Editing a helical minibinder against a winged-helix domain

The starting design is a 68-residue minibinder that lays two helices against a winged-helix domain-containing protein from Halobacteria. The target sequence may represent just one domain of that protein.

Target: MSEIDDVILEYFFDTGRKHDFQTVLPPKTIWYNLTNVLEVIDRSPATVRRRMQKLDEMGLLEQLETTGTYYRITEKGVRYVEGDLTREELSEPSD

Starting design: NIIIEILVEGIKTTNDMIVKLLEEIKEAEESEDVDEEFIRRKEEMTEILQKIMLKLLELYYRERRRSQ

Computed backbone of the complex, before any changes:
Amino acid sequence: MSEIDDVILEYFFDTGRKHDFQTVLPPKTIWYNLTNVLEVIDRSPATVRRRMQKLDEMGLLEQLETTGTYYRITEKGVRYVEGDLTREELSEPSD
Amino acid sequence: NIIIEILVEGIKTTNDMIVKLLEEIKEAEESEDVDEEFIRRKEEMTEILQKIMLKLLELYYRERRRSQ
């Protein structure tokens, strides 16, 4: 996990899950807000997209089975942001 | 804070509309007779809603910072 990964997951948590829903967001929206609104990253859109793909592989985000590249946070991702996930659980494959 | 509550409701509503459109596009792509114009129109609507979502999210964070 890198610092950018934590920031991405916290963004999904803050915008939806904290309010009892899951925002569905594409990498471009994540990149724009983290870079220009929150000013917490200085990375390329391609880098953000690659990290979101990695977070999906780890089961912390999930890509919707639709056209386009849209993600939402999983329950595993929520547990990670809340600090309830052990290192072993983080390494477990999820469906 | 009433402004944050309104923004959260707008985000949720816009998000729900986006999810519904994405489901409609998926169903149309899987149909026997793919209607490309229907799909293109739904994709266009989704792009508009994503722009609205982007602005709502920006306003949400600006209001959160002002309230702290």
């Amino acid at each position: 996990m890198s610092e950018i990964d934590d920031v991405i997951l916290e963004y999904f948590f803050d915008t939806g899950r904290k309010h009892d829903f899951q925002t569905v967001l594409p990498p471009k929206t994540i990149w724009y807000n983290l870079t220009n609104v929150l000013e917490v990253i200085d990375r390329s859109p391609a880098t953000v997209r690659r990290r979101m793909q990695k977070l999906d592989e780890m089961g912390l985000l999930e890509q919707l089975e639709t056209t386009g590249t849209y993600y939402r946070i999983t329950e595993k991702g929520v547990r990670y942001v809340e600090g309830d996930l052990t290192r072993e659980e983080l390494s477990e494959p999820s469906d | 804070n009433i402004i944050i509550e309104i923004l959260v409701e707008g985000i949720k509503t816009t998000n729900d509309m986006i999810v519904k459109l994405l489901e409609e596009i998926k169903e149309a792509e899987e149909s026997e007779d793919v209607d490309e114009e229907f799909i293109r129109r739904k994709e266009e609507m989704t792009e508009i809603l994503q722009k609205i979502m982007l602005k709502l999210l920006e306003l949400y964070y600006r209001e959160r910072r002002r309230s702290q």

All structures and outcomes here come from computer prediction, and none has been measured in an experiment.

On the binder's first helix, Ile11 and Lys12 rest against target Phe21, while Asn15 hydrogen-bonds to the target backbone at Gln22 and Val24. On the second helix, Gln50 meets target Pro26 and Tyr70, Leu54 covers target Thr29 and Tyr32, and Tyr61 lies against target Tyr11, Thr15 and Leu38. Each design is made from the running best, initially this one, and compared with it.

1. E58R is predicted to bind worse. On the binder's second helix, arginine touches target Val37 just as glutamate does, but binder Leu54 loses contact with target Thr29. That loss or the charge reversal may be responsible, and Glu58 stays.

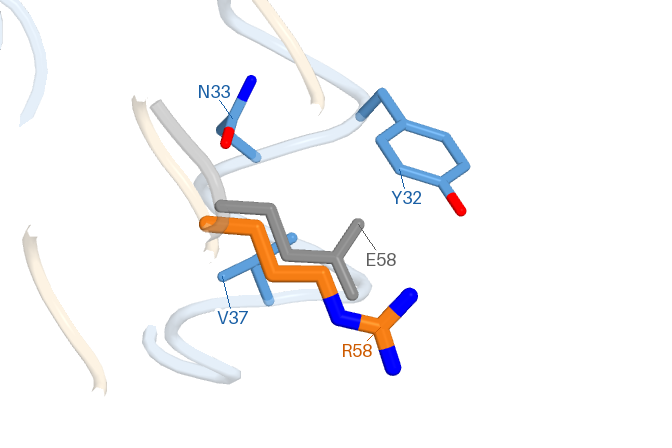
E58R, with the old side chain in gray, the new one in orange and target Tyr32, Asn33 and Val37 in blue. The close-ups each come from a single predicted structure, whose polar contacts are dashed; the discussion ignores those that don't recur across predictions.

2. Q50R comes out ahead in the prediction. Arginine keeps the contact with target Pro26, leaves Tyr70, and reaches Lys28 and Thr29, hydrogen-bonding to the latter. Binder Ile18 now meets target Tyr70, and binder Glu47 forms a salt bridge with target Lys28. These gains seem to outweigh placing two positive side chains close together. This design becomes the running best.

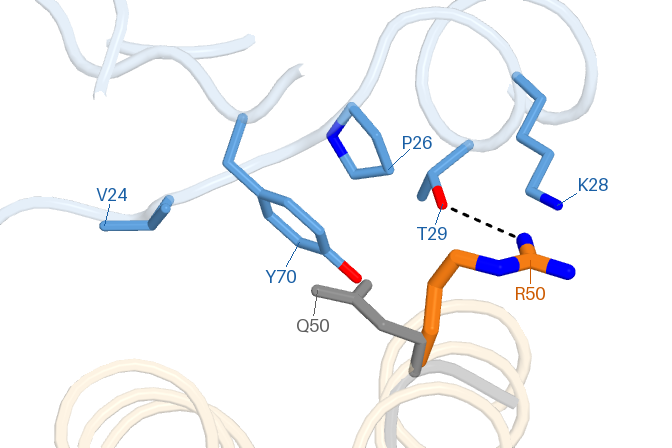
Q50R beside target Pro26, Lys28, Thr29 and Tyr70.

3. Y61W leaves predicted binding about the same. The larger ring keeps tyrosine's contacts with target Tyr11, Thr15 and Leu38 and adds Asp14, but binder Arg64 loses its salt bridge to that aspartate. The edit is not kept.

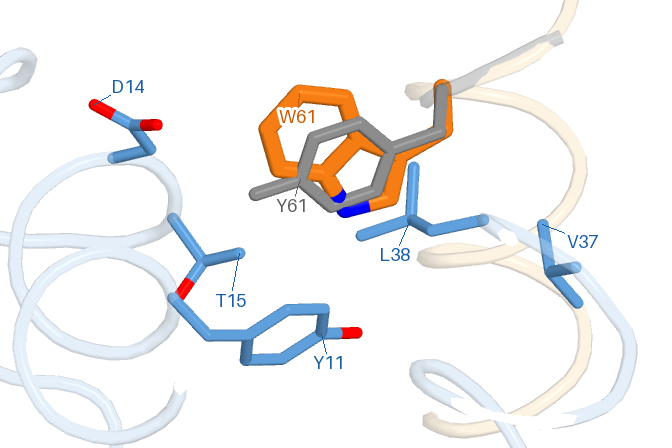
Y61W among target Tyr11, Asp14, Thr15 and Leu38.

4. I48T+Y61W comes out level in the prediction. Binder position 48, on the second helix, has no stable contact with the target as either residue, and the tryptophan repeats the exchange seen in design 3. The running best stands.

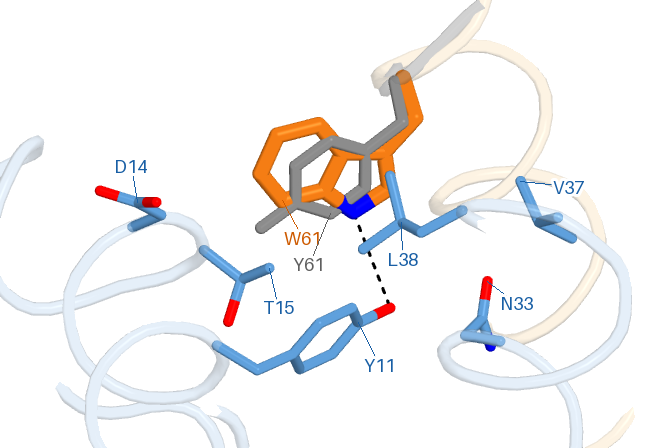
Y61W with target Tyr11, Asp14, Thr15, Val37 and Leu38.

5. R50S is expected to hurt. Serine hydrogen-bonds to target Tyr70 but gives up arginine's contacts with target Pro26, Lys28 and Thr29, probably because it is too short. The contacts gained by binder Ile18 and Glu47 also disappear. Arg50 stays.

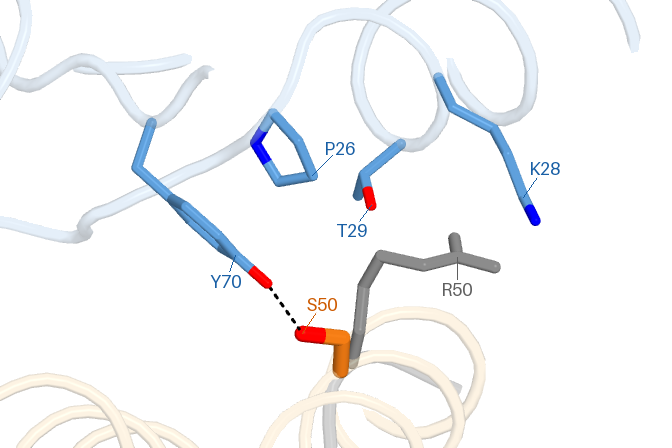
R50S near target Pro26, Lys28, Thr29 and Tyr70.

6. With K26R, predicted binding is essentially unchanged. This first-helix position trades contact with target Thr66 for a salt bridge with target Glu65, while binder Arg64 loses its bridge to target Asp14. Gain and loss may cancel, and Lys26 is retained.

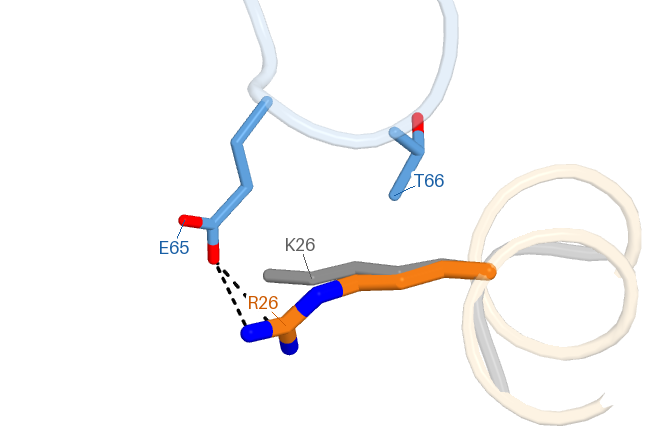
K26R beside target Glu65 and Thr66.

7. E29P+L54F is predicted to bind far worse, and is discarded. Proline removes a marginal contact with target Thr67 and, lacking a backbone NH, may disturb the first helix. Phenylalanine meets target Thr29 and Tyr32 as leucine does, but its bulk may displace its neighbours: binder Arg50 loses target Pro26, and binder Glu47 loses its salt bridge. The two effects cannot be separated.

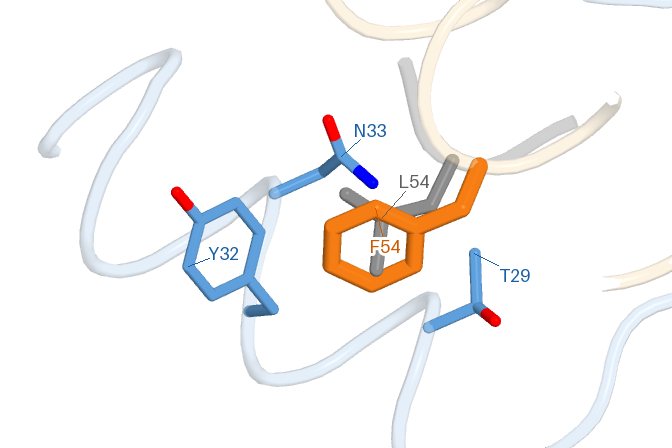
L54F against target Thr29, Tyr32 and Asn33.

8. R50I falls far behind in the prediction. Isoleucine touches target Pro26 and Tyr70, but its nonpolar side chain cannot replace arginine's hydrogen bond to target Thr29. The bridge from binder Glu47 to target Lys28 is lost again, suggesting that this site needs both reach and polarity. Arg50 remains.

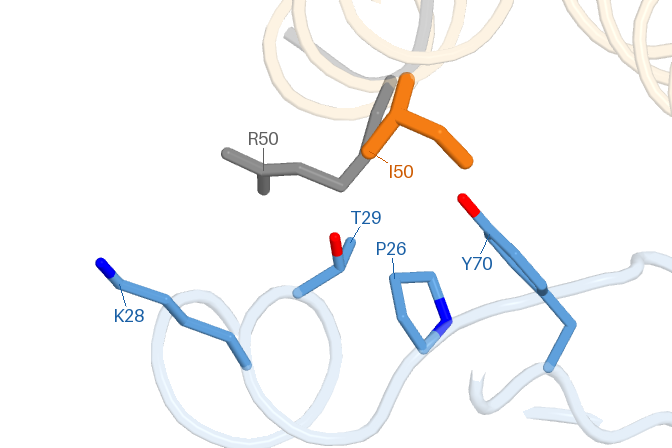
R50I with target Pro26, Lys28, Thr29 and Tyr70.

9. I18V makes no clear difference to predicted binding. Valine still reaches target Tyr70 from the first helix, so isoleucine's extra carbon appears dispensable. The edit is not carried forward.

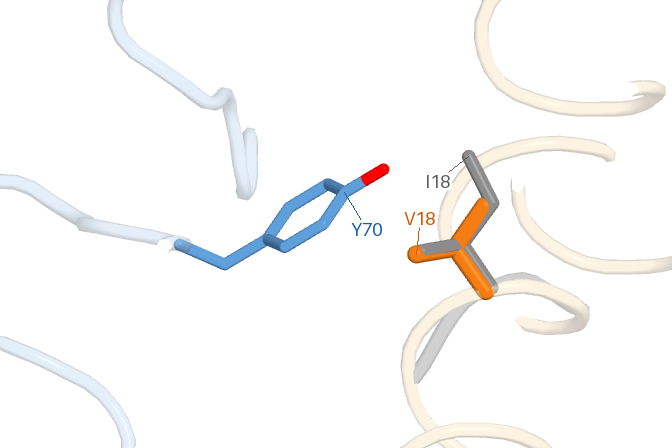
I18V next to target Tyr70.

10. R50Y+E58M reduces predicted binding. Tyrosine lies against target Leu25, Pro26 and Tyr70 and hydrogen-bonds to the Val24 backbone, but loses target Lys28 and Thr29. Methionine preserves glutamate's contact with target Val37. Designs 5 and 8 make the loss of arginine a plausible cause, though E58M may contribute. Neither edit is kept.

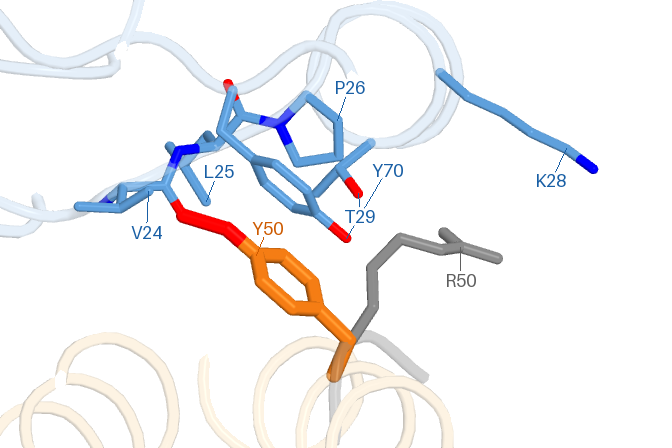
R50Y among target Val24, Leu25, Pro26 and Tyr70.

11. L54Q is expected to help, and it joins Q50R in the running best. Glutamine touches target Thr29 and Tyr32 just as leucine does, so the contacts do not explain the gain. An amide may simply suit these partly polar neighbours better than a hydrocarbon.

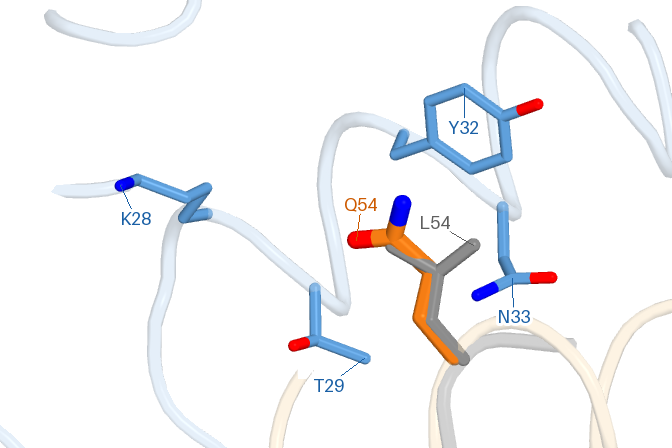
L54Q near target Thr29, Tyr32 and Asn33.

12. I11M+E29K+Y61W improves predicted binding, and all three edits are carried forward. Binder Met11 keeps target Phe21 and also reaches Thr15. At binder position 29, a glutamate close to the like charge of target Glu65 becomes a lysine that forms a salt bridge with it and hydrogen-bonds to target Thr67. Binder Trp61 adds contact with target Asp14 and a hydrogen bond to target Tyr11. Y61W is neutral in design 3, which points toward the other edits, but this combination cannot assign credit.

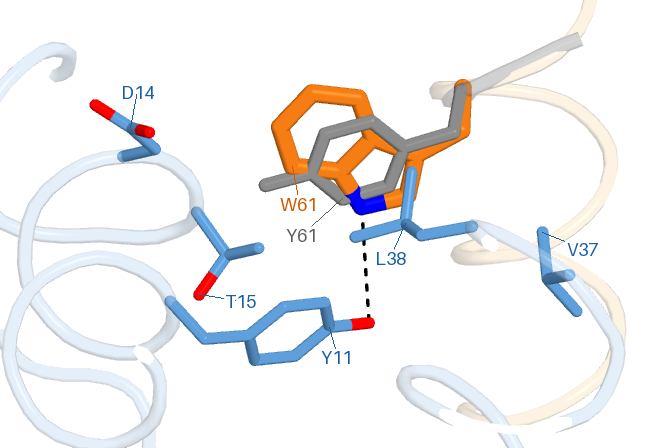
Y61W beside target Tyr11, Asp14, Thr15 and Leu38.

13. L22N is predicted to bind about as well as the running best. Asparagine maintains leucine's contacts from the first helix to target Leu64 and Tyr70, so a hydrophobic side chain seems optional here. Leu22 stays.

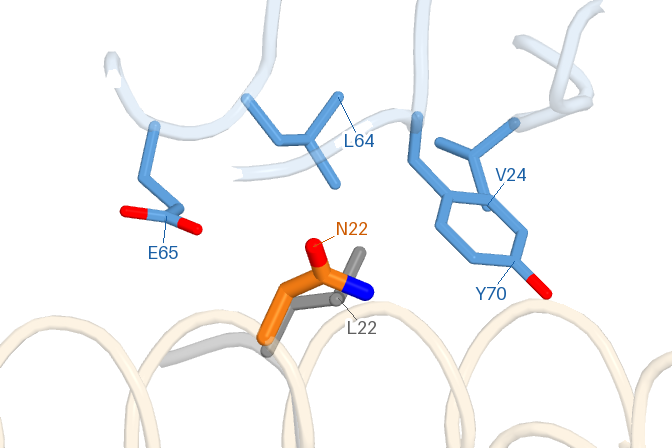
L22N against target Leu64 and Tyr70.

14. L22A also leaves predicted binding about level. Alanine only grazes target Leu64 and Thr66 and no longer reaches Tyr70, while binder Lys29 loses its salt bridge to target Glu65. Neither the leucine's packing nor that bridge appears essential, but the edit is not adopted.

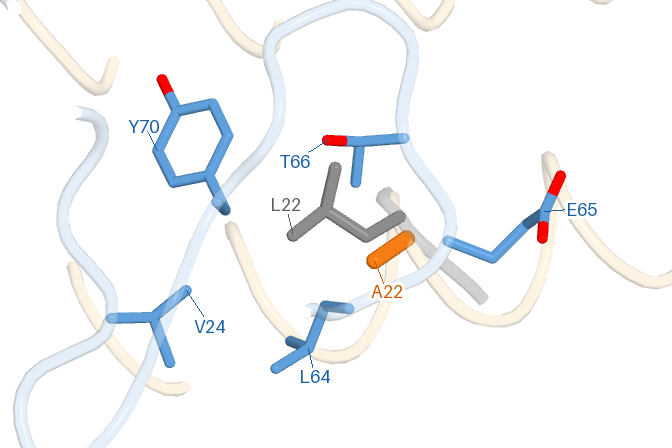
L22A with target Leu64, Glu65, Thr66 and Tyr70.

15. V8M+N15R+E47S comes out far behind in the prediction and is dropped. The binder cannot be placed reliably, so its new contacts are unknown. In the running best, binder Val8 touches target His19, binder Asn15 bonds to the backbone of target Gln22 and Val24, and binder Glu47 pairs with target Lys28. A long arginine could well disrupt the asparagine's close fit, but any of the edits may share the blame.

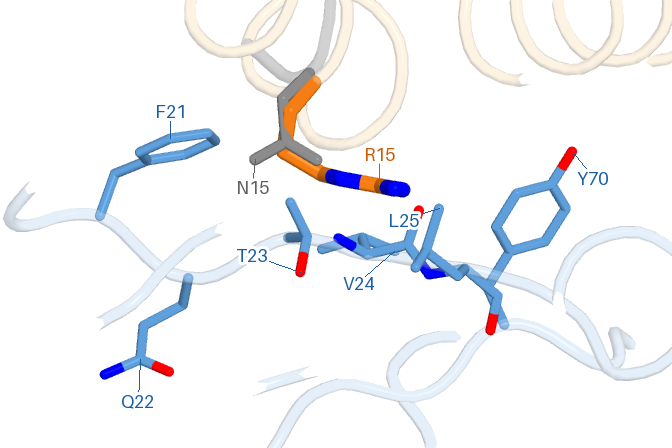
N15R, overlaid on the earlier design's pose, with target Phe21, Gln22, Thr23 and Val24.

16. K51Q+R64K is predicted to bind better and becomes the running best. Both positions lie on the second helix. Position 51 makes no lasting target contact before or after, and Lys64 avoids the close approach of Arg64 to target Lys18. Target Val37 now meets binder Trp61 instead of Glu58. Less repulsion between positive charges is a possible reason, although neither edit is tested alone.

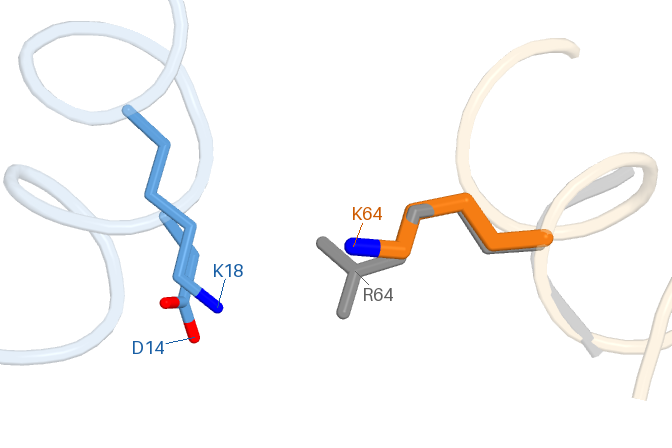
R64K near target Asp14 and Lys18.

17. M11I is expected to hurt. Restoring isoleucine keeps target Phe21 but loses Thr15. Nearby, binder Lys12 loses its hydrogen bond to the target His19 backbone, and binder Asn15 loses packing against target Phe21 and Val24. This reversal isolates one edit from design 12 and suggests that the longer, unbranched methionine seats this stretch of helix better. Met11 stays.

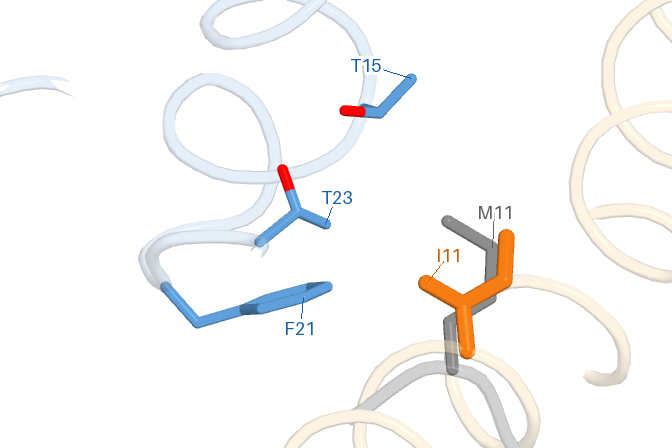
M11I beside target Thr15, Phe21 and Thr23.

18. L22I has no clear effect on predicted binding and is not kept. Isoleucine meets target Leu64 and Tyr70 as leucine does, in keeping with this position's tolerance of asparagine and alanine.

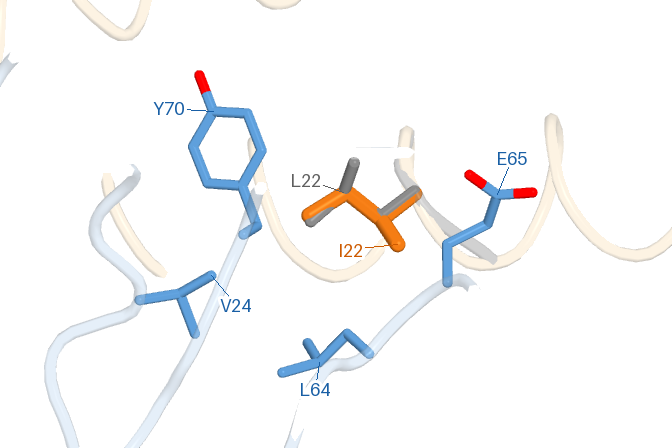
L22I near target Val24, Leu64 and Tyr70.

The overall best is design 16, which carries I11M+E29K+Q50R+K51Q+L54Q+Y61W+R64K and is predicted to bind far better than the start.

Final design: NIIIEILVEGMKTTNDMIVKLLEEIKEAKESEDVDEEFIRRKEEMTEILRQIMQKLLELYWREKRRSQ

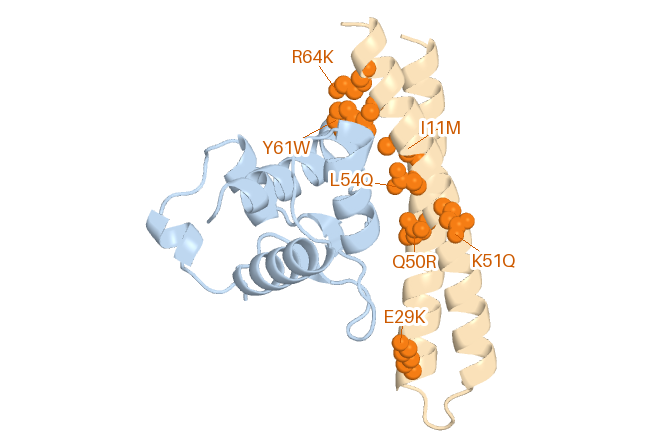
The final complex, with the target in pale blue, the binder in pale orange and side chains that differ from the start as orange spheres.

On the binder's first helix, the predictions favor a long, flexible methionine at position 11, spanning target Thr15 and Phe21. Beside it, the best design retains Asn15, whose compact amide bonds to the backbone of the target loop. On the second helix, they favor arginine at 50, reaching target Thr29 while binder Glu47 pairs with target Lys28. They also prefer polar glutamine to leucine at 54, where in the final design it rests on target Tyr32 and hydrogen-bonds to Asn33.

An aromatic residue at binder position 61 covers target Tyr11, Thr15 and Leu38, and either tyrosine or tryptophan serves. Avoiding like charges opposite target Glu65 and Lys18 also appears useful, though that evidence comes from combined edits. Binder positions 18, 22 and 26 tolerate the replacements tried. The predictions argue against serine or isoleucine at 50, isoleucine at 11 and arginine at 58. Tyrosine at 50, proline at 29, phenylalanine at 54 and arginine at 15 also call for caution, since each appears only in a combination predicted to bind worse.